The target is the chemotaxis phosphatase CheX-like domain-containing protein from Gammaproteobacteria.

Target sequence: MRNDILVPFVNETIAALESMANLKGESDILTYRDPLDVFIFKGFAVCIAAKTSSGISGKIVMNYDNQTAVAIGNRILTKMLGSFEGATELNDMVRDALAEFSNTAVGLATRHISEARHKIIFGAPVYLLNKEDCEFLLAGVKQIMTIPVDVKNIGRFYFSFLLQSNGE

Starting minibinder sequence: MTKKEKIEEIIKEKEKAAFLLKRAIKKEEAKGDGDPEELQRMINELKQIYFEKNVLFEEVGKQ

Modelled complex:
Amino acid sequence: MRNDILVPFVNETIAALESMANLKGESDILTYRDPLDVFIFKGFAVCIAAKTSSGISGKIVMNYDNQTAVAIGNRILTKMLGSFEGATELNDMVRDALAEFSNTAVGLATRHISEARHKIIFGAPVYLLNKEDCEFLLAGVKQIMTIPVDVKNIGRFYFSFLLQSNGE
Amino acid sequence: MTKKEKIEEIIKEKEKAAFLLKRAIKKEEAKGDGDPEELQRMINELKQIYFEKNVLFEEVGKQ
């Protein structure tokens, strides 16, 4: 689980921060820390459904407080659009930018995981805008694995796997 | 430029296209009198962009 799923997702998330936003990310999961087993909604999240060929299913969630979401989103939009005035608060443009970031990070990570034995299919990004959205998401979840990602000079967001099927 | 770098540039183009199309979809939905056939066409186009991105993700893995 750790080296064959979690580390590839964190590595590709950090790579996407650099390629899409010119930001440097770090996470202790890459060295020696265990994932957290809780999910705490911080203000905005992007959720991508995922399923393996072996029948394991779950959700991949990137969870931000508003300040961190805006800061990362502004950097993505500046790079994507060439120039951008910068949002001062979380808005639909910032959310849409973070959705494309999530899609790219997940898309590249699943390539690394799938090659040996498990093909992973993932869906389009879906937004979690409030705690009620999260309550629906968490229903039926069997296991939570949460990894903090520190973005230098910006803040921290949380990468979560929410395992739904009993693929044991 | 390597093949991997070319694929990555196409992924970036698709990221921008998906973003802009989402903005257009939201604008059409907000009209209240929007064209349901145009809305459906844009939604189908967005699905196609994500499908194409997935193919490109697989191709990057082969490099």

Each reported effect rests on a predicted interface, so structures and outcomes alike are computed, not measured.

With binder Lys12 changed to Glu, binding is expected to stay level with the starting design. Lys12, on the binder's first helix, lies near the like charge of target Lys79, whereas Glu12 only grazes target Ser19 and Lys79. The possible repulsion appears to matter little, and the starting design remains the current lead.

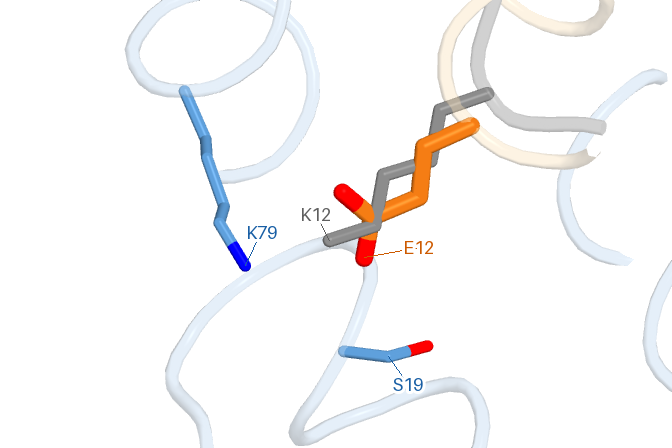
Binder Lys12 to Glu beside target Ser19 and Lys79, with the old side chain in gray, the new one in orange and target residues in blue. In every panel, a dashed line is a polar contact in that particular model; the description keeps to bonds found in a majority of the models.

The likely effect of Glu58 to His, on the binder's second helix, is that binding gets neither stronger nor weaker. Glu58 has no consistent partner on the target, and histidine only brushes target Ile120, probably too lightly to count. The mutation is not kept.

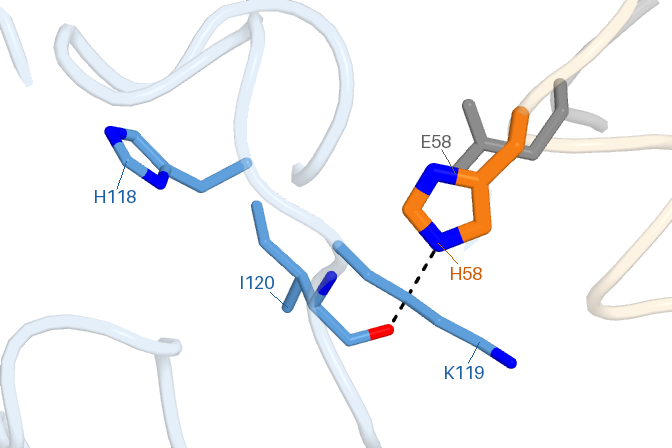
Binder Glu58 to His, with target His118, Lys119 and Ile120.

Changing binder Phe19 to Leu together with Phe57 to Leu is predicted to hurt binding. In the current lead, Phe19 on the first helix rests against target Leu77, Met80, Leu81, Met93 and Asp96, while Phe57 on the second covers target Thr104, Gly107, Leu108 and Phe122. The mutant cannot be placed reliably on the target. Leucine may be too small to replace an aromatic ring on these largely nonpolar patches, although either mutation could be responsible.

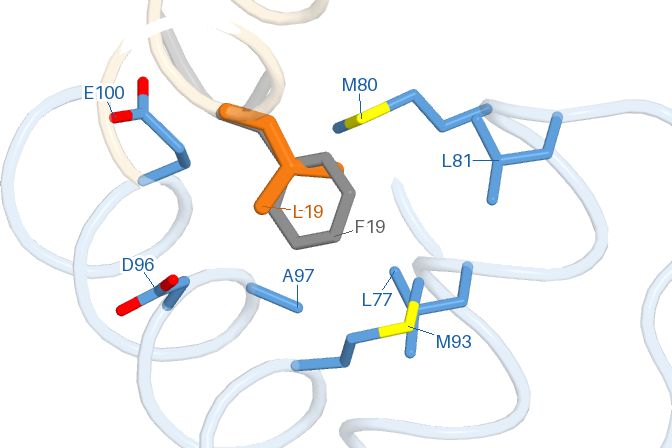
Binder Phe19 to Leu, with target residues including Leu77, Met80, Leu81 and Met93.

Once binder Lys53 becomes Arg, binding is expected to decrease relative to the current lead. Lys53, on the second helix, forms a salt bridge with target Glu100 and a hydrogen bond with target Asn103. The mutant's position on the target is uncertain. Because the positive charge is preserved, the bulkier end of arginine is a plausible cause.

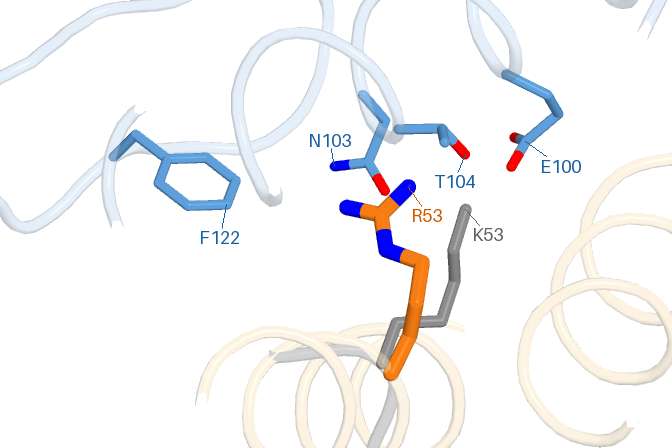
Binder Lys53 to Arg, overlaid on the earlier design's pose, with target Glu100, Asn103, Thr104 and Phe122.

For binder Phe19 to Ser, the predicted effect is weaker binding. A small polar group replaces the ring that lies against the target's leucines and methionines, and no dependable arrangement of the complex emerges. This single mutation suggests that the patch around target Met80 and Met93 needs a large nonpolar partner.

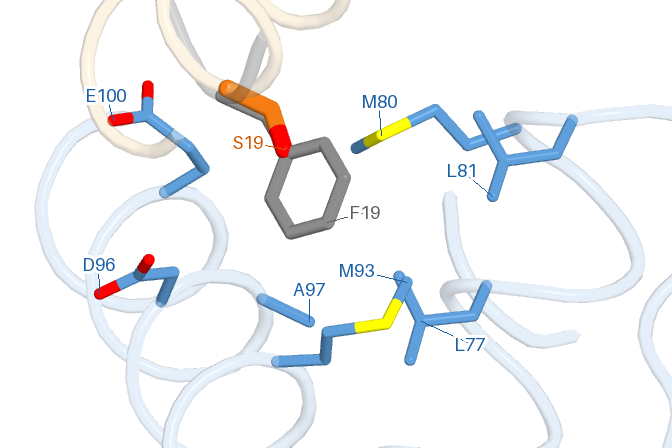
Binder Phe19 to Ser, overlaid on the earlier design's pose, with target residues including Leu77, Met80, Met93 and Asp96.

The binder's Lys53 to Val mutation is computed to be neutral for binding. Valine gives up the salt bridge and hydrogen bond and only skims target Asn103. Meanwhile, binder Glu15 leaves target Met20, gains packing and a hydrogen bond with Asn103, and approaches the like charge of target Glu100; binder Tyr50 loses its packing against Asn103. The lysine's bonds thus appear dispensable, perhaps because Glu15 partly compensates. The current lead keeps Lys53.

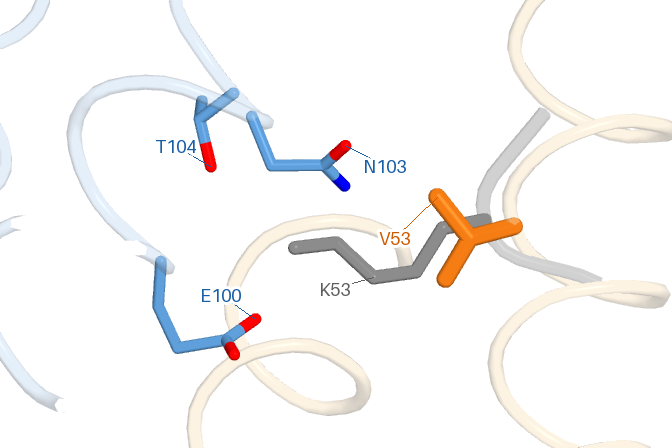
Binder Lys53 to Val, with target Glu100, Asn103 and Thr104.

In the mutant combining binder Lys16 to Trp and Lys53 to Gln, binding is expected to fall below that of the current lead. Lys16, on the first helix, lies against target Met80, but the new residues' contacts cannot be assigned with confidence. Since position 53 tolerates valine, the bulky tryptophan is a reasonable suspect, though glutamine is not ruled out.

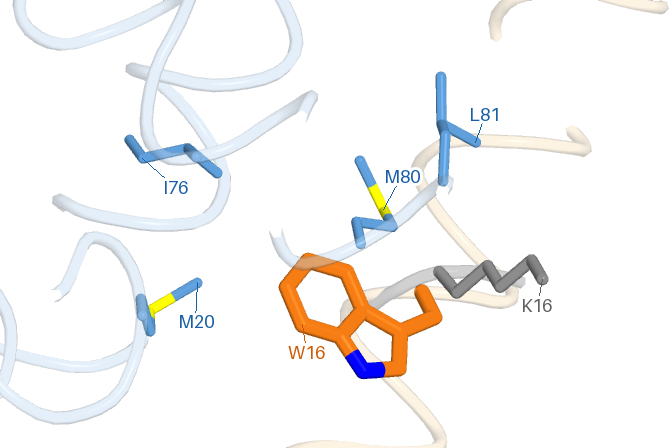
Binder Lys16 to Trp, with target Met20, Ile76, Met80 and Leu81.

Binder Val60 to Thr leaves predicted binding neither stronger nor weaker. Near the end of the second helix, Val60 touches target Leu108 and Arg111. Threonine retains only the Arg111 contact, while binder Phe57 gains one with target Asn103 and binder Lys12 is no longer near target Lys79. The site seems to accept a polar group of similar size, but the mutation is not carried forward.

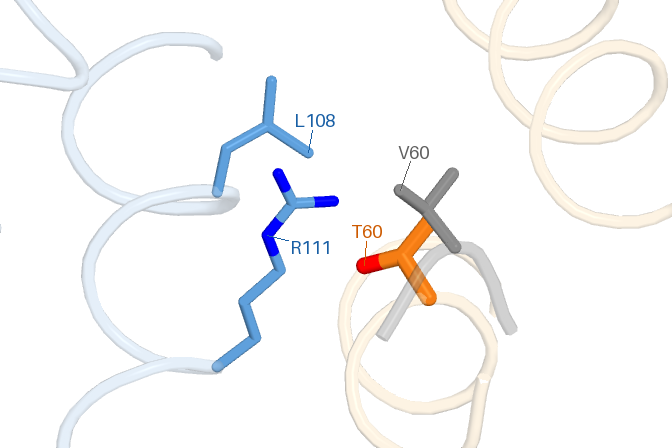
Binder Val60 to Thr, with target Leu108 and Arg111.

Mutating binder Ala18 to Met hurts binding in the prediction. Ala18, on the first helix, makes only marginal contact with target Glu100, and the mutant has no well-defined placement. There may be too little room here for a long side chain.

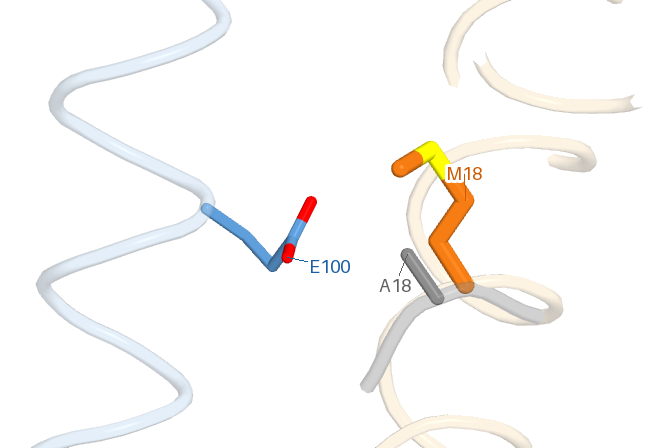
Binder Ala18 to Met, with target Glu100.

With binder Glu15 changed to Leu, binding is expected to increase greatly relative to the current lead. Glu15, on the first helix, touches target Met20 and hydrogen bonds to target Thr104; leucine instead nestles against target Met80, Glu100 and Thr104. Binder Ala18 and Lys22 now also pack against Glu100, and Lys22 gains a hydrogen bond to target Tyr127. Binder Lys53 loses its salt bridge, and binder Lys12 no longer sits near target Lys79. Replacing a negative charge near Glu100 with a nonpolar group probably lets the helix seat more closely. This mutant becomes the current lead.

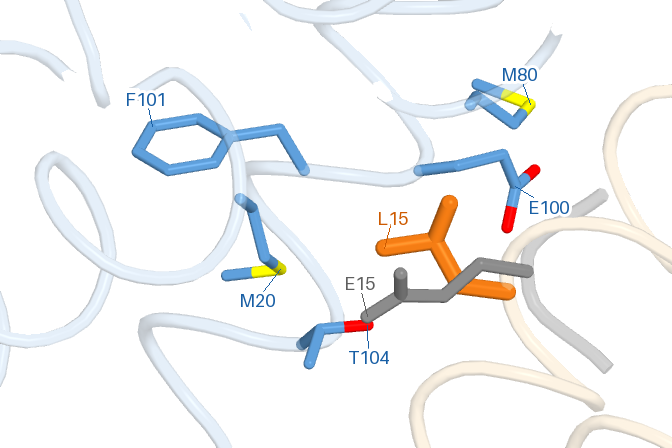
Binder Glu15 to Leu, with target Met20, Met80, Glu100, Phe101 and Thr104.

The predicted effect of binder Gln40 to Glu together with Glu58 to Met is stronger binding. Position 40, on the second helix, has no lasting target contact with either side chain. Glu58 lies against target Lys119 in the current lead, and methionine does the same. The contacts do not explain the gain, and neither mutation can be credited alone. Both join Leu15 in the current lead.

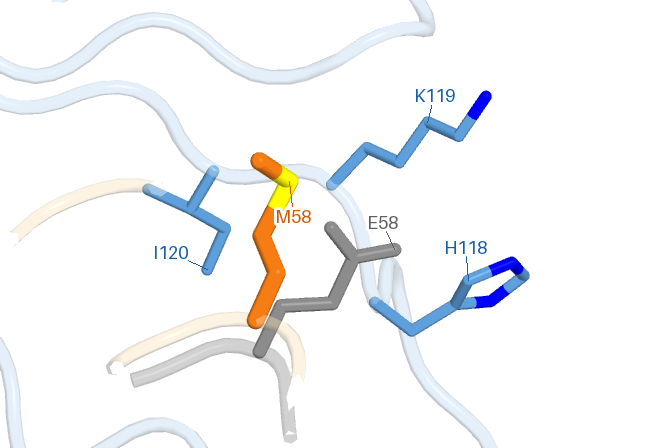
Binder Glu58 to Met, with target His118, Lys119 and Ile120.

Pairing binder Lys47 to Arg with Tyr50 to Leu is computed to hurt binding severely. Both sit on the second helix, where Lys47 has no regular target partner but Tyr50 hydrogen bonds to target Glu100 and rests against it and target Asn103, Ala124 and Pro125. The mutant complex is too uncertain to interpret, but the old contacts point to the tyrosine as the likelier loss.

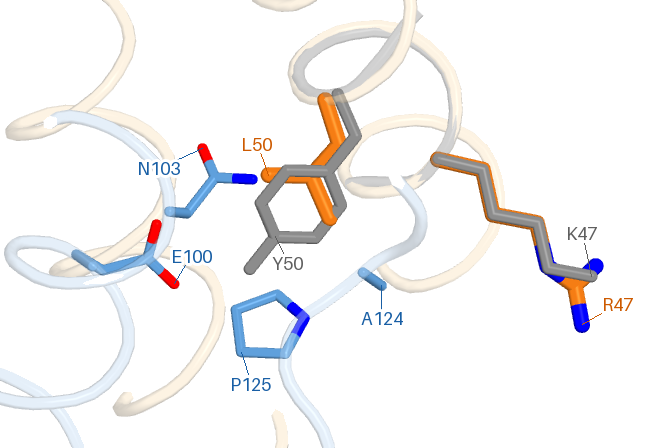
Binder Tyr50 to Leu and Lys47 to Arg, overlaid on the earlier design's pose, with target Glu100, Asn103, Ala124 and Pro125.

Once binder Asn54 becomes Phe, binding is expected to drop sharply. From the second helix, Asn54 meets a target strand at Ile121 and Phe122 and hydrogen bonds to the Phe122 backbone. Phenylalanine cannot make that bond and only grazes target Ile120, Ile121 and Phe122. Binder Ala18 also loses its packing with target Glu100, as does binder Met58 with target Lys119, suggesting that the ring disturbs the wider fit.

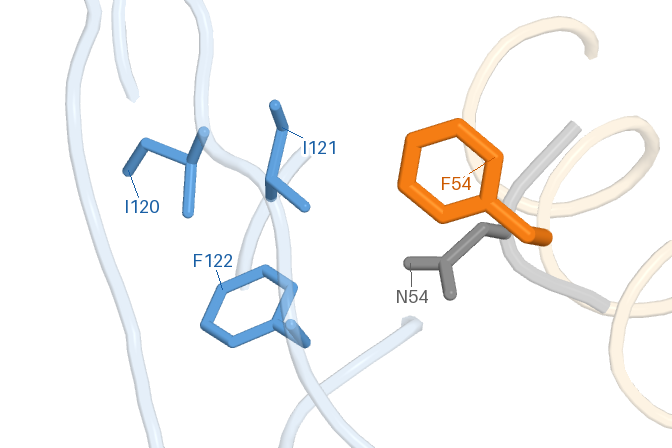
Binder Asn54 to Phe, with target Ile120, Ile121 and Phe122.

When binder Asn54 to Phe is combined with Val55 to Ala, predicted binding is much weaker than for the current lead. Neither residue at position 55 engages the target consistently. Phe54 does settle against target Phe122 here, but the backbone hydrogen bond and the same Ala18 and Met58 contacts are lost. Aromatic packing apparently cannot replace them.

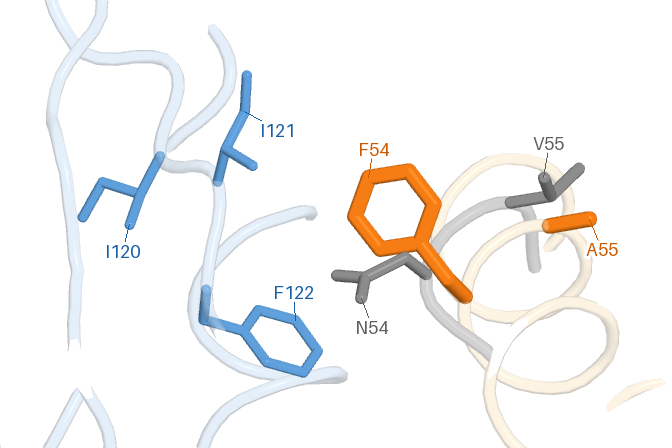
Binder Asn54 to Phe and Val55 to Ala, with target Ile120, Ile121 and Phe122.

On its own, binder Tyr50 to Leu is predicted to hurt binding greatly. The mutant again lacks a trustworthy placement, so this loss does not require the mutation at position 47. Leucine has neither the hydroxyl that bonds to target Glu100 nor the ring that reaches across to target Ala124 and Pro125, and either feature may matter.

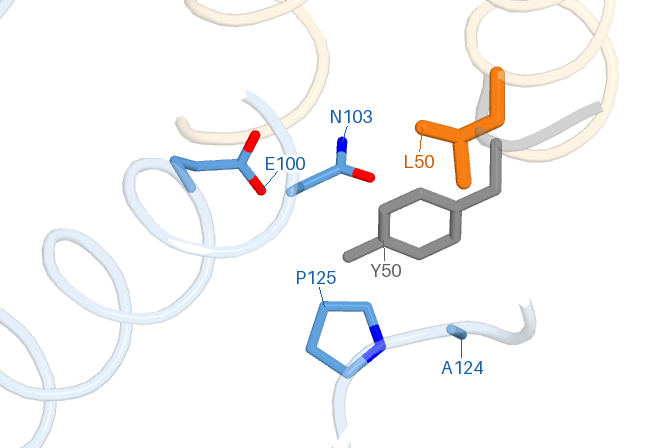
Binder Tyr50 to Leu, with target Glu100, Asn103, Ala124 and Pro125.

With binder Arg23 to Gln and Phe57 to Arg together, binding is expected to fall far below that of the current lead. Arg23, on the first helix, lies against target Met93 and forms a salt bridge with target Asp96. Phe57 covers the patch around target Gly107 and has a backbone hydrogen bond to target Thr110. The new contacts are unresolved. Removing a salt bridge and putting a charge on a largely nonpolar surface could each be costly.

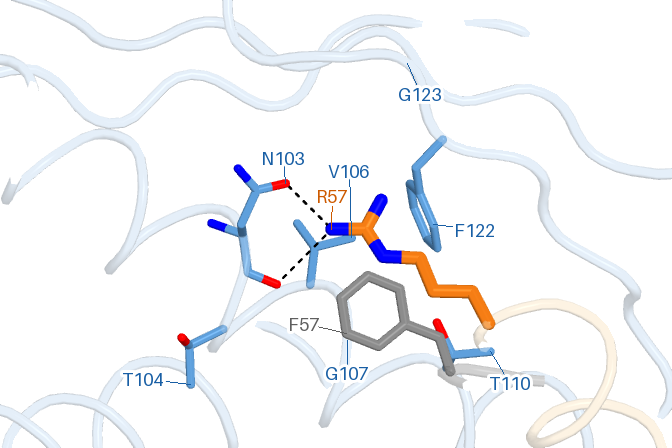
Binder Phe57 to Arg, with target residues including Thr104, Gly107, Thr110 and Phe122.

The expected effect of binder Ile25 to Val is weaker binding. Neither side chain at this first-helix position holds a contact with the target, yet packing is lost between binder Ala18 and target Glu100 and between binder Asn54 and target Ile121. The effect is presumably indirect, perhaps through the way the binder's helices support each other.

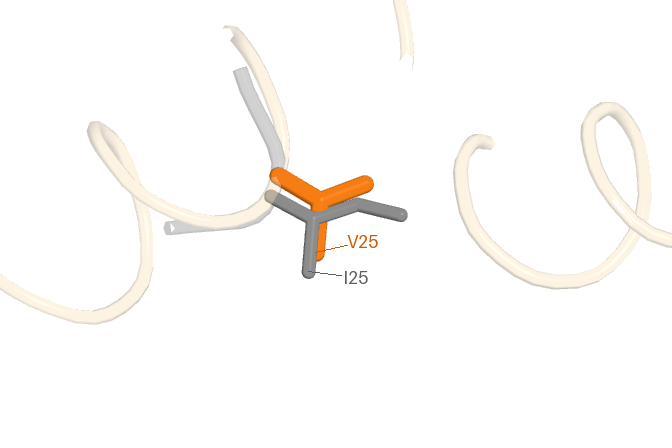
Binder Ile25 to Val, with no target residue near enough to be drawn.

Combining binder Tyr50 to Leu with Asn54 to Phe hurts modelled binding badly. The pair removes the side chains that hydrogen bond to target Glu100 and the target Phe122 backbone, and the binder cannot be positioned with confidence. Each mutation is strongly unfavorable alone, and neither appears to compensate for the other.

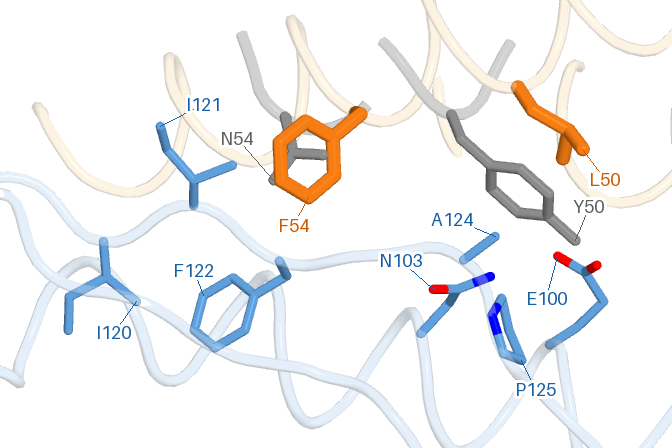
Binder Tyr50 to Leu and Asn54 to Phe, with target residues including Glu100, Asn103, Phe122 and Pro125.

With only binder Arg23 changed to Gln, binding is expected to decrease greatly. No reliable complex is obtained. Glutamine is shorter and uncharged, so the loss probably reflects the missing salt bridge to target Asp96, possibly along with the packing against target Met93.

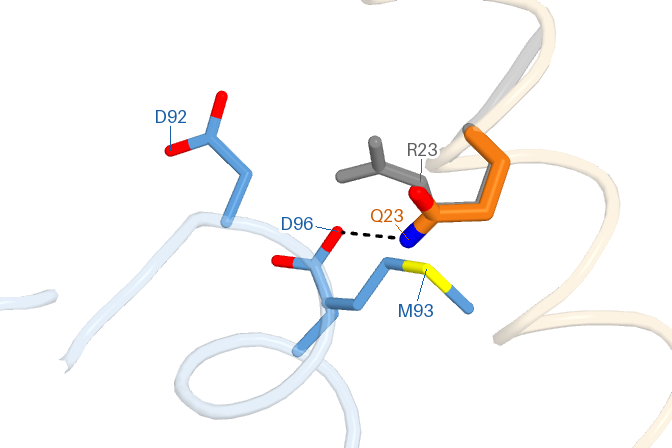
Binder Arg23 to Gln, with target Asp92, Met93 and Asp96.

The best design overall carries Glu15 to Leu, Gln40 to Glu and Glu58 to Met, and is predicted to bind far better than the starting design, through a confidently modelled interface.

Final sequence: MTKKEKIEEIIKEKLKAAFLLKRAIKKEEAKGDGDPEELERMINELKQIYFEKNVLFMEVGKQ

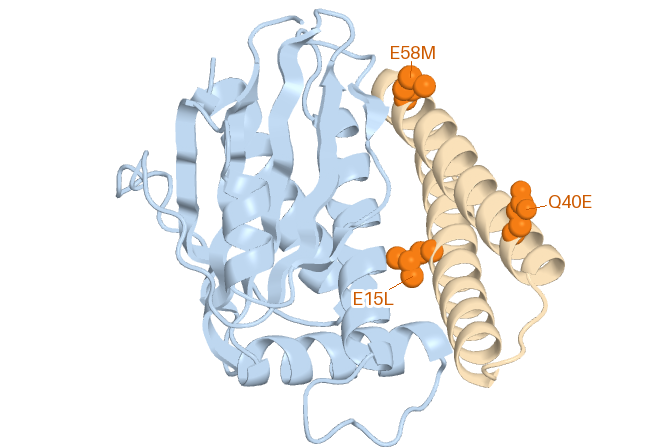
The whole final complex, with the target in pale blue, the binder in pale orange and the side chains that differ from the start as orange spheres.

On the binder's first helix, the predictions favor a nonpolar leucine at position 15 against target Met20, Met80, Glu100 and Thr104, a small residue at 18, and phenylalanine at 19 against target Leu77, Met80 and Met93. Positive side chains meet the target's acids alongside: Lys22 pairs with target Glu100, and Arg23 and Lys26 with target Asp96. Of these three, only Arg23 is tested by mutation. The final model also shows an untested salt bridge from binder Glu8 to target Arg111.

On the second helix, they favor tyrosine at 50 for packing and a hydrogen bond to target Glu100, a compact polar asparagine at 54 for the target Phe122 backbone, and probably phenylalanine at 57 over target Gly107 and Leu108, although that position changes only in double mutants. Glu40 and Met58 are supported as a pair, while binder positions 12, 53 and 60 each tolerate a substitution without gain. The predictions disfavor glutamate at 15, methionine at 18, serine at 19, arginine at 53 and phenylalanine at 54, as well as giving up Arg23 or Tyr50, or shortening Ile25 even though it has no direct hold on the target.